Scientist: The target is a bacterial metallothionein, a small, cysteine-rich protein that binds metals. Its sequence is: MSMTTAILESTLTCPQCGHARQETMPTDACQFFYECERCKTVLSPKAGDCCVFCSYGTVKCPPMQAQRGCCG

The starting design is a 92-residue minibinder: SSWKRMIRELIDHIDDLEKIFPEARMLAKNIKNALEELIRILKKMGREVSDRVIDMVEDIRDDAEEMEKDPNISAKEVADRVRRRLREVLAN

Co-folded model of the target and the binder:
């Protein structure tokens, strides 16, 4: 898929309680805060990651998919 | 408190955002989006967060939106201003 359409769906897994939820990612920005709906922990990215999807999701956020890297 | 921790984390993350988005417009846009998420969470916390804190963060979000539209602002000024204003919120 050389001209790949960005994948907009990612499954976020809360590192605190293990709850997983499929989310539709923003297409034009990195999401920094995310509240787990189960345990109410507010997640932020790991050091060096641009967004919670890069830290805890199944795919990188759309801006980083196009550039093939999210903060290294 | 948990809201103060979130603000401290955002202040620290601005350094990472500057490296990721060295262009002022994209940096301001991403800061604005982070602040919008923060505001949503703060409003859900109810009485744990004062109206003054929420108002101050909303003002910073509006400033980031204006900086996103400013063709002459530098990324350094965007980051410096947002860090300074977020530190002011922590002083409350």
């Amino acid at each position: 898929m050389s001209m790949t359409t960005a994948i907009l769906e990612s499954t976020l897994t809360c590192p605190q309680c293990g709850h997983a939820r499929q989310e539709t990612m923003p297409t034009d920005a990195c999401q920094f805060f995310y509240e787990c709906e189960r345990c109410k922990t507010v997640l932020s990215p790991k050091a060096g990651d641009c967004c919670v999807f890069c830290s805890y999701g199944t795919v990188k956020c759309p801006p980083m998919q196009a550039q093939r890297g999210c903060c290294g | 408190s948990s809201w103060k921790r979130m603000i401290r984390e955002l202040i620290d993350h601005i350094d990472d955002l500057e490296k990721i988005f060295p262009e002022a417009r994209m940096l301001a846009k991403n800061i604005k989006n982070a602040l919008e998420e923060l505001i949503r969470i703060l409003k859900k916390m109810g009485r744990e967060v004062s109206d003054r804190v929420i108002d101050m963060v909303e003002d910073i979000r509006d400033d980031a939106e204006e900086m996103e539209k400013d063709p002459n602002i530098s990324a350094k000024e965007v980051a410096d201003r947002v860090r300074r204003r977020l530190r002011e919120v922590l002083a409350n």

Where does it sit?

Colleague: Its first two helices lie against a site made mostly of loops. The target offers hydrophobic surface at Phe32, Phe33, Val42, Cys30 and Cys50, and negative charges at Asp28 and Glu35. All structures and outcomes here are computed predictions, plausible but unconfirmed by measurement.

Scientist: What does p.Asp63Glu do? Binder Asp63, on helix 3, has no stable target contact.

Colleague: Predicted binding is essentially unchanged. Glutamate makes no lasting contact either, which probably explains it, although some contacts appear elsewhere. The starting sequence remains the working design.

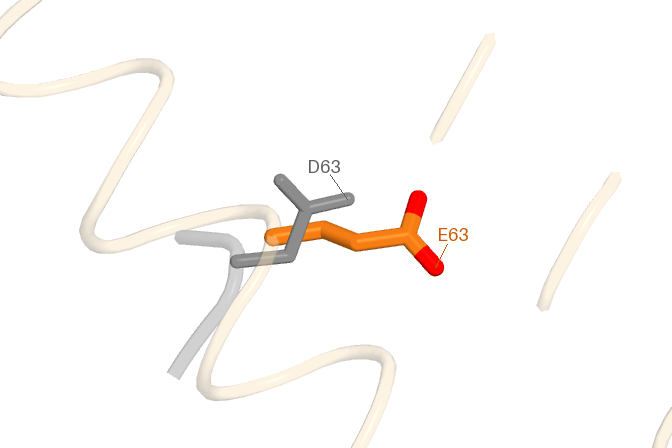
The p.Asp63Glu edit, with the old side chain gray and the new one orange; target residues, blue in close-ups, are too distant to appear here. Here and below, any dashes link polar atoms that lie close in one sampled model; the text counts only contacts that most of the models share.

Scientist: What about p.Phe21Tyr with p.Lys44Asn? The phenylalanine, in a binder loop, touches target Cys30, and the lysine, on helix 2, forms a salt bridge with target Glu35.

Colleague: This candidate is predicted to bind about as well, and neither edit is kept. Tyrosine still meets target Cys30, while asparagine loses the salt bridge. That bridge may contribute little, unless other changes mask its loss.

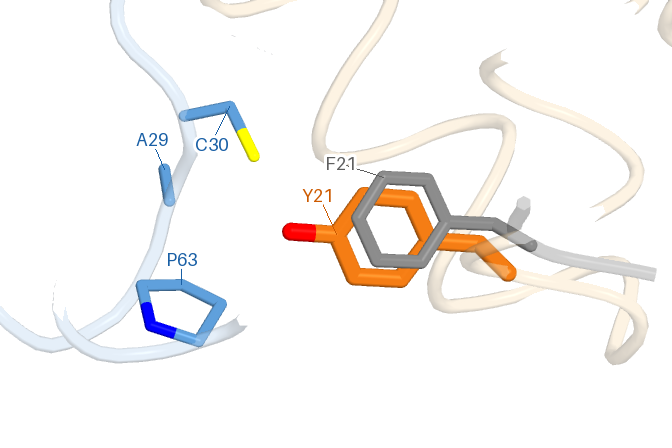
The p.Phe21Tyr edit beside target Ala29, Cys30 and Pro63.

Scientist: On binder helix 1, Leu10 touches target Phe32 and Phe33, and His13 touches target Phe32 and Cys50. How do p.Leu10Tyr and p.His13Trp fare together?

Colleague: Predicted binding stays level, so the working design stands. The larger rings retain those partners, and tryptophan adds target Cys30 and a hydrogen bond to the Cys50 backbone. The contacts don't explain why this brings no gain.

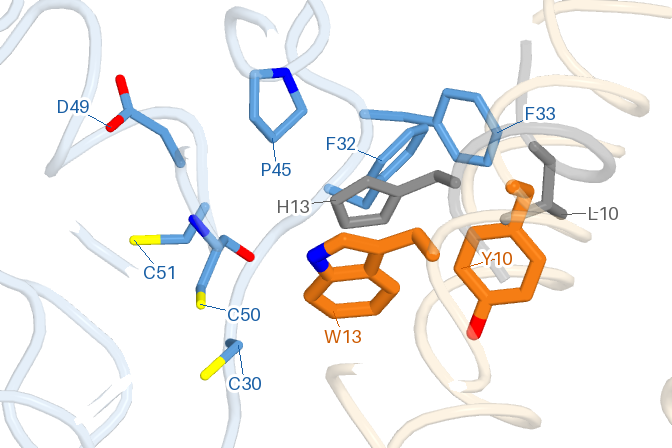
The p.His13Trp and p.Leu10Tyr edits near target Cys30, Phe32, Phe33 and Cys50.

Scientist: Binder Asn33, on helix 2, only grazes target Ala29. What comes of p.Asn33Phe?

Colleague: No real change in binding is predicted, and the edit is left behind. The ring reaches target Pro26, Ala29, Cys30 and Gln31, but may be too exposed there to gain much from burial.

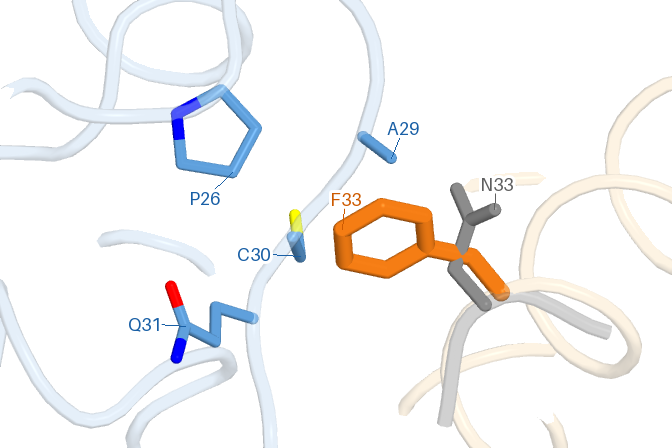
The p.Asn33Phe edit with target Pro26, Ala29, Cys30 and Gln31.

Scientist: And p.Ile20His? That isoleucine, at the end of helix 1, rests against target Cys50.

Colleague: The candidate is predicted to bind much more tightly and becomes the working design. Histidine touches target Cys50, Met64 and Cys70 and hydrogen-bonds to the backbone of Gly48 and Cys70. Binder His13 also gains hydrogen bonds to the target backbone at Pro45 and Lys46. Removing the branched isoleucine may let the helix settle against this loop, so the gain need not come from the new ring itself.

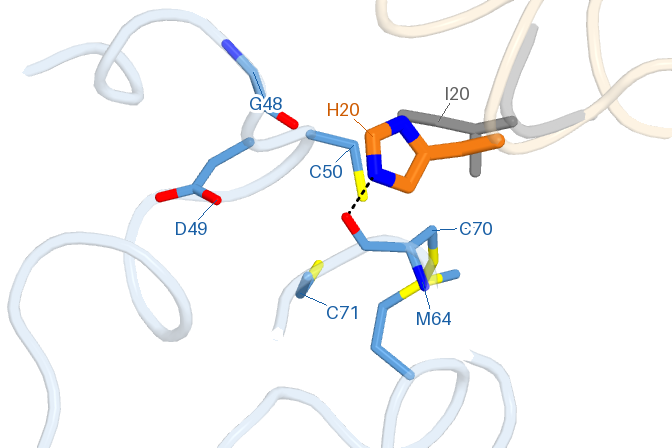
The p.Ile20His edit among target Gly48, Cys50, Met64 and Cys70.

Scientist: Binder Met6, early in helix 1, lies against target Phe33 and Val42. What happens with p.Met6Arg?

Colleague: Predicted binding is sharply reduced, so methionine stays. Arginine reaches the same two residues, but putting a charge against a hydrophobic patch probably costs favorable interactions with water. Binder His13 also loses its bond to target Lys46.

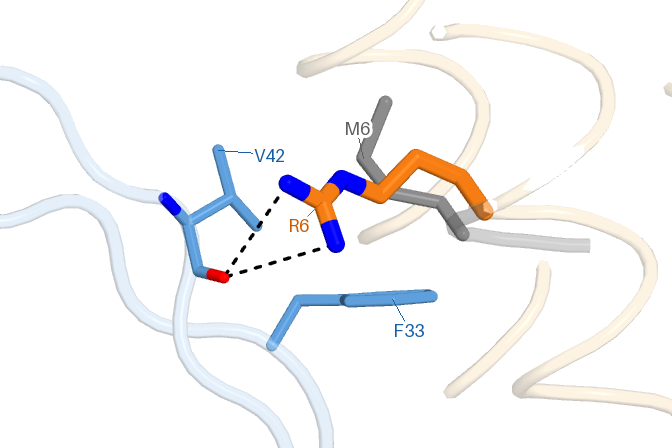
The p.Met6Arg edit beside target Phe33 and Val42.

Scientist: How about p.His13Asn with p.Phe21His? Besides its backbone bonds, binder His13 touches target Phe32 and Pro45, while binder Phe21 now meets target Cys30 and Met64.

Colleague: This candidate is predicted to bind worse and is set aside. Asparagine keeps only target Phe32, and the new histidine merely brushes target Cys30, Cys50 and Met64. Asparagine may be too short to reach the loop and histidine too polar to replace phenylalanine, but either edit could be responsible.

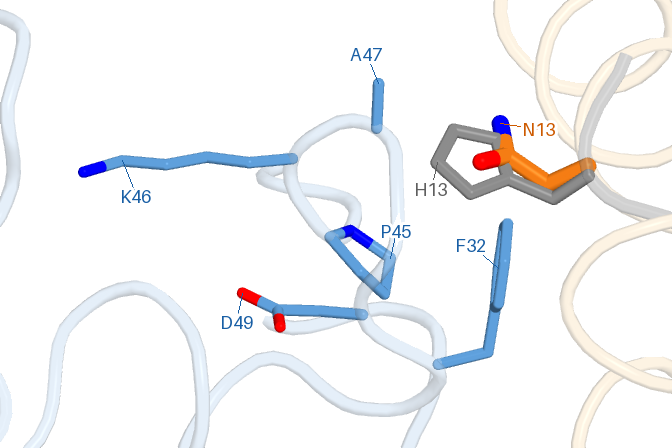
The p.His13Asn edit near target Phe32, Pro45 and Lys46.

Scientist: On helix 2, binder Lys29 makes a salt bridge and a backbone hydrogen bond with target Asp28, and binder Leu38 touches target Phe33. What do p.Lys29Leu and p.Leu38Pro do?

Colleague: Predicted binding is greatly reduced, and both are dropped. No reliable bound arrangement emerges, so there are no new contacts to read. Proline lacks the backbone NH that a helix relies on and may disrupt helix 2, though losing the lysine could contribute.

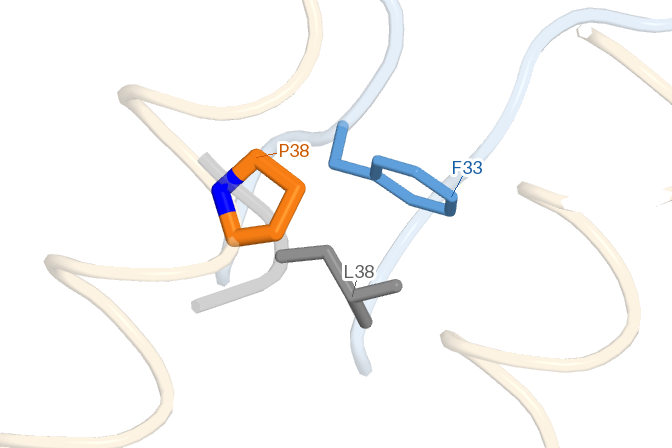
The p.Leu38Pro edit next to target Phe33.

Scientist: What about p.His20Tyr, replacing the binder histidine that contacts target Gly48, Cys50, Met64 and Cys70?

Colleague: The candidate is predicted to bind more weakly, so the working design stands. Tyrosine keeps the bond to target Gly48 and touches Asp49, Cys50 and Met64, but loses Cys70. Binder His13 gives up both backbone bonds, suggesting that the larger ring nudges helix 1 off the loop.

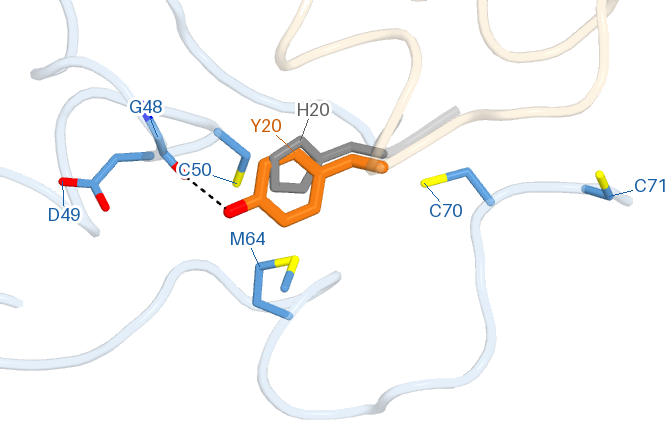
The p.His20Tyr edit among target Gly48, Asp49, Cys50, Met64 and Cys70.

Scientist: Along helix 1, binder Glu9 hydrogen-bonds to target Ser44, and binder Asp16 to the backbone of target Gly48. How does p.Glu9Lys with p.Asp16Leu turn out?

Colleague: Predicted binding is reduced, and neither is carried forward. Lysine lies against target Phe32 and leucine against target Gly48 and Cys50, without either hydrogen bond. Binder His13 also shifts from target Pro45 and Lys46 to Cys50. One or both acids probably help align the helix with the loop.

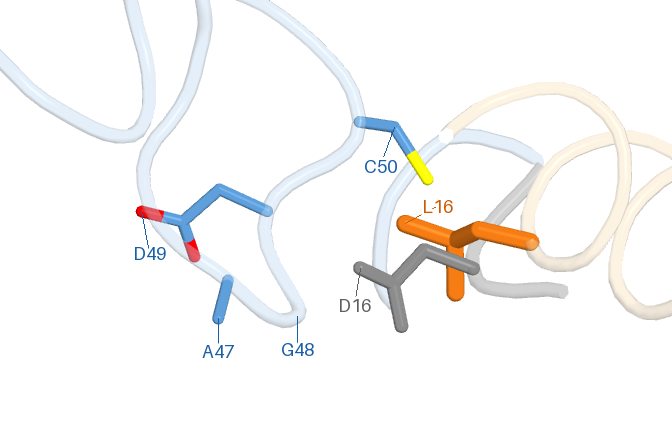
The p.Asp16Leu edit with target Ala47, Gly48, Asp49 and Cys50.

Scientist: And p.Glu18Tyr with p.Ile41Leu? The glutamate, on helix 1, has no lasting target contact, while the isoleucine, on helix 2, touches target Phe33 and Val42.

Colleague: Predicted binding is improved, and both edits enter the working design. Tyrosine makes no stable contact and leucine keeps the same partners, so the contacts offer no explanation. Leucine generally suits helices better than isoleucine and might fit the patch more comfortably, but neither edit can take the credit alone.

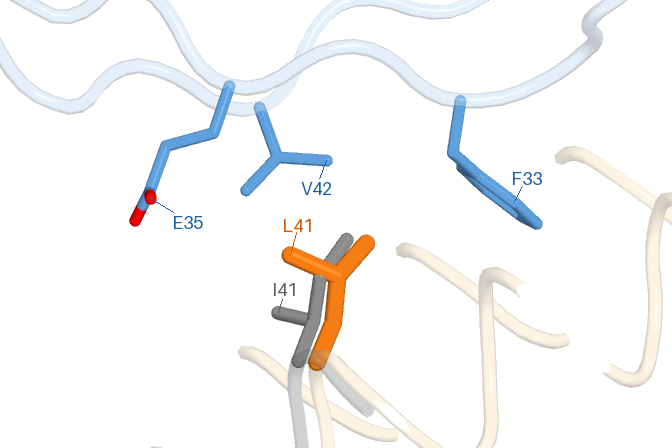
The p.Ile41Leu edit beside target Phe33, Glu35 and Val42.

Scientist: Binder Leu10 now touches target Phe32, and binder Asp16 still bonds to target Gly48. What follows from p.Leu10Val and p.Asp16Thr?

Colleague: This candidate is predicted to bind worse, so both are discarded. Valine touches target Phe32 and Phe33, while threonine stays against target Gly48 without the hydrogen bond. Binder His13 also loses its bond to target Pro45. The missing bonds may matter, and both new side chains branch close to the backbone, which helices tend to disfavor.

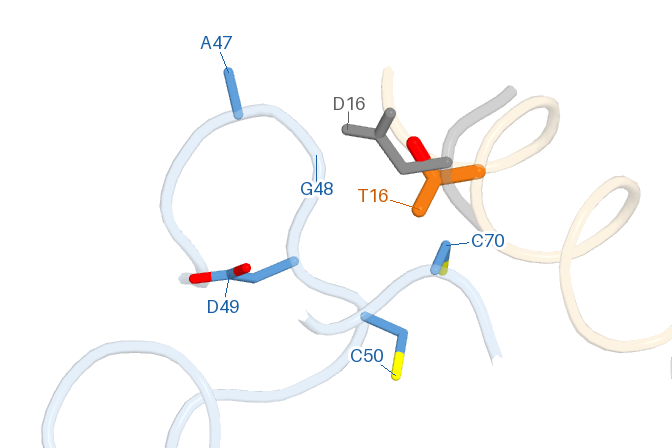
The p.Asp16Thr edit near target Ala47, Gly48, Asp49 and Cys50.

Scientist: What about p.His20Ala with p.Lys29His? Binder His20 currently touches target Cys50, Met64 and Cys70, bonding to the Cys70 backbone, and binder Lys29 pairs with target Asp28.

Colleague: The candidate is predicted to bind better and takes over as the working design. Alanine keeps target Cys50 and Met64 but loses Cys70, and the new histidine hydrogen-bonds to the backbone of target Asp28 in place of the salt bridge. The two effects can't be separated, but neither the Cys70 bond nor that bridge seems essential. Binder position 20 may mainly need to avoid crowding the target.

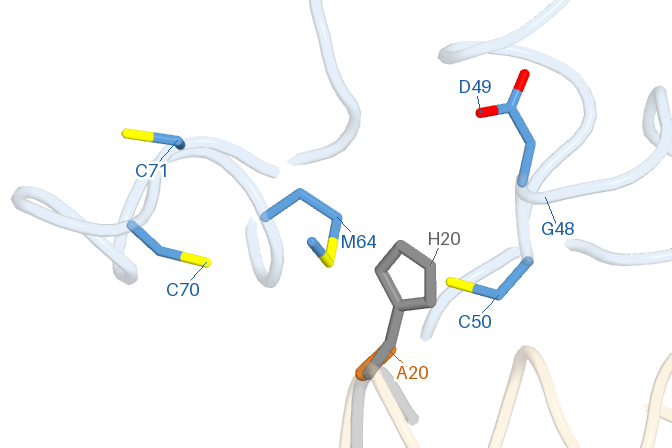
The p.His20Ala edit among target Gly48, Cys50, Met64 and Cys70.

Scientist: Binder Phe21 now sits against target Cys30, Pro63 and Met64. Binder Glu37, on helix 2, touches target Gln31 and Phe33 and hydrogen-bonds to the backbone of Phe32 and Phe33. How do p.Phe21Ile and p.Glu37Asp fare?

Colleague: The candidate is predicted to bind far more weakly, and neither edit stays. Isoleucine touches only target Cys71, while aspartate skims target Gln31 and Phe33 without the backbone bonds. Aspartate keeps the charge but is one carbon shorter, so it probably lacks the reach. Losing the aromatic ring could matter as much.

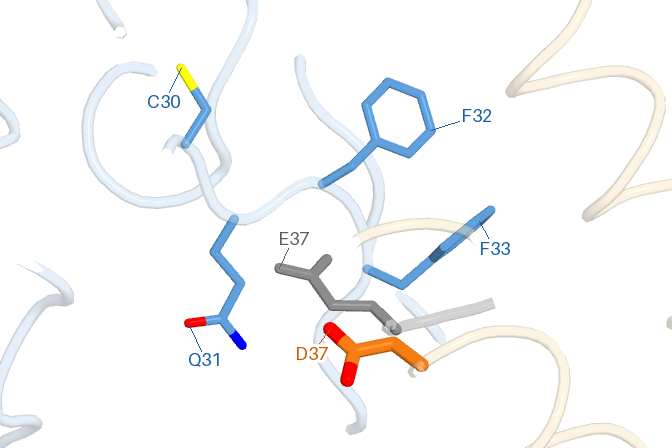
The p.Glu37Asp edit with target Cys30, Gln31, Phe32 and Phe33.

Scientist: What does p.Asp16Asn do alone, given the aspartate's bond to the backbone of target Gly48?

Colleague: It reduces predicted binding, so aspartate remains. Asparagine still touches target Gly48, but bonds to the backbone of Asp49 instead. Since the two side chains are similar in size, the charged carboxylate is probably the better partner for this loop.

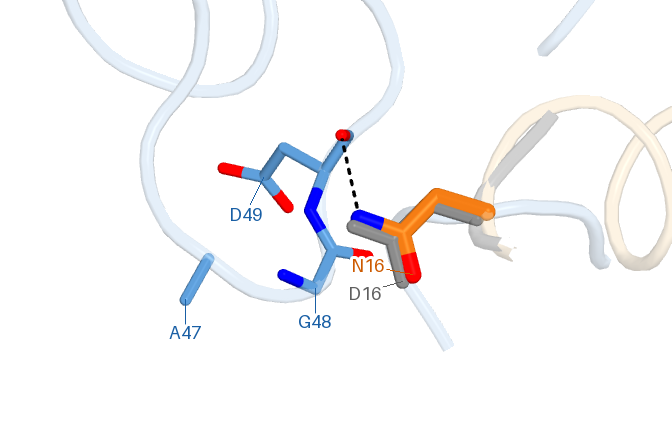
The p.Asp16Asn edit beside target Ala47, Gly48 and Asp49.

Scientist: Binder Ala34, on helix 2, rests on target Phe32. What about p.Ala34Ser?

Colleague: Predicted binding is reduced by a wide margin, and alanine is retained. Serine makes only glancing contact with target Phe32 and Phe33, and binder His29 loses its bond to target Asp28. A hydroxyl is probably costly in this snug, nonpolar spot, even though it adds little bulk.

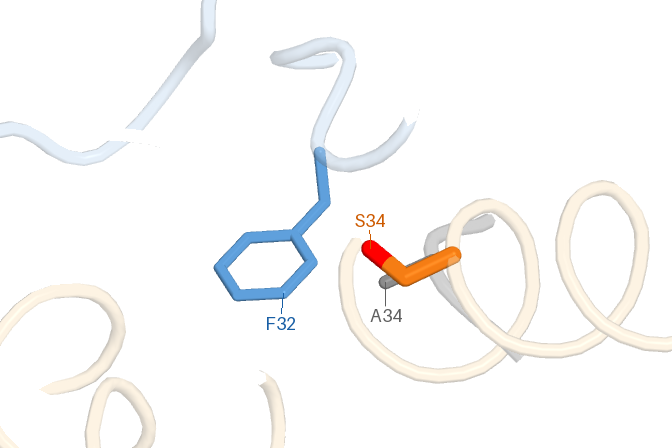
The p.Ala34Ser edit next to target Phe32.

Scientist: And p.Leu17Ile, where the leucine on helix 1 touches target Cys50?

Colleague: Predicted binding is about the same, so leucine stays. Isoleucine keeps target Cys50 and adds Phe32, suggesting that this position accepts either hydrophobic shape.

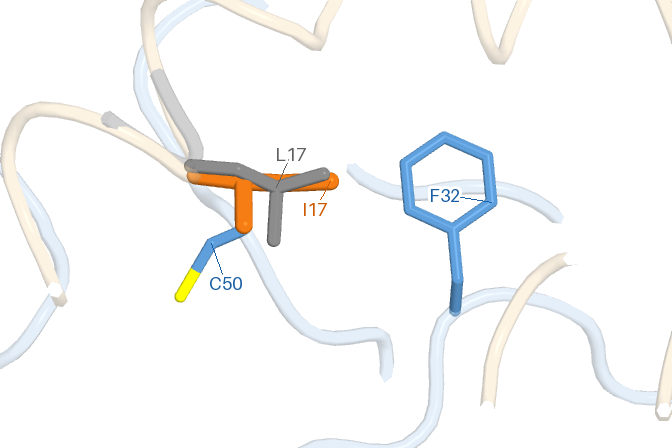
The p.Leu17Ile edit with target Phe32 and Cys50.

Scientist: How does p.His13Asn with p.Glu37Gln compare? The histidine touches target Phe32 and bonds to the target backbone at Pro45 and Lys46, while the glutamate bonds to it at Phe32 and Phe33.

Colleague: This candidate is predicted to bind more weakly and isn't adopted. Glutamine preserves the glutamate's contacts, whereas asparagine again keeps only target Phe32. That points toward the lost histidine bonds, although removing the glutamate's charge may also cost something.

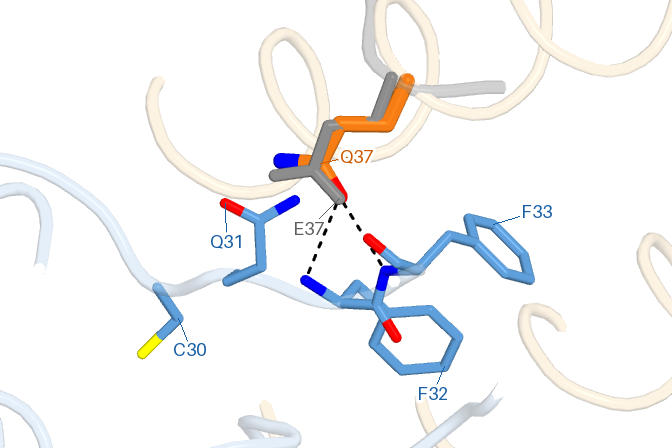
The p.Glu37Gln edit near target Cys30, Gln31, Phe32 and Phe33.

Scientist: Binder Asn30, on helix 2, touches target Ala29 and bonds to the Cys30 backbone, and binder Glu37 still engages target Gln31 through Phe33. What comes of p.Asn30Asp with p.Glu37Leu?

Colleague: Predicted binding is reduced, leaving the working design as it is. Aspartate keeps the asparagine's interactions, but leucine touches only target Phe32's neighbor Phe33, and its side chain cannot hydrogen-bond. Losing those backbone bonds is a plausible cause, though the new charge near target Asp28 might also be unfavorable.

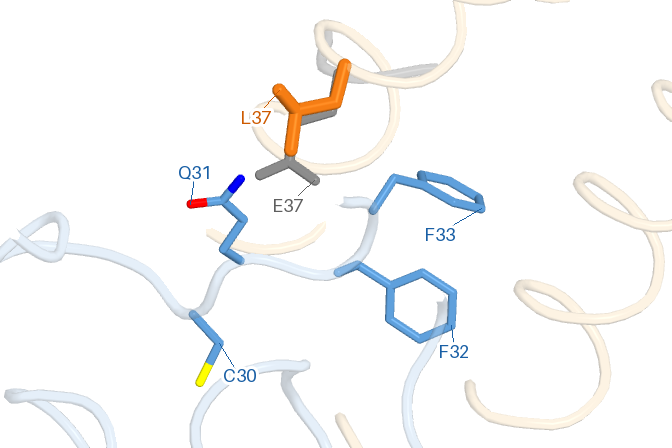
The p.Glu37Leu edit beside target Cys30, Gln31, Phe32 and Phe33.

Scientist: Which design comes out best overall?

Colleague: The one carrying p.Glu18Tyr, p.Ile20Ala, p.Lys29His and p.Ile41Leu, which is predicted to bind much more tightly than the starting design. Its sequence is: SSWKRMIRELIDHIDDLYKAFPEARMLAHNIKNALEELIRLLKKMGREVSDRVIDMVEDIRDDAEEMEKDPNISAKEVADRVRRRLREVLAN

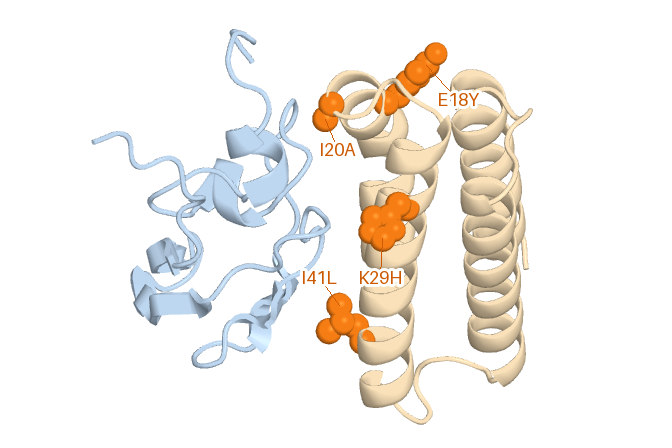
The whole final complex, with the target pale blue, the binder pale orange and side chains that differ from the start as orange spheres.

Scientist: So what does this target want from a binder?

Colleague: The predictions favor hydrophobic cover for target Phe32, Phe33 and Val42, supplied by binder Met6, Leu10, Ala34, Leu38 and Leu41. Around target Cys30, Cys50 and Met64, they favor leucine or isoleucine at binder position 17, alanine or histidine at 20, and probably a phenylalanine-like ring at 21.

They also favor polar side chains that reach the target's backbone: binder His13 and Asp16 for the target loop from Pro45 to Gly48, and binder Glu37 for target Phe32 and Phe33. Binder Glu9, His29 and Asn30 add further hydrogen bonds. Of these polar positions, only 16 is tested alone.

On the binder, the predictions argue against arginine at 6, serine at 34, isoleucine or tyrosine at 20, and giving up the carboxylate at 16. Less certainly, since the edits come in pairs, they disfavor proline within helix 2, a shorter side chain at 13, and a shorter or nonpolar one at 37.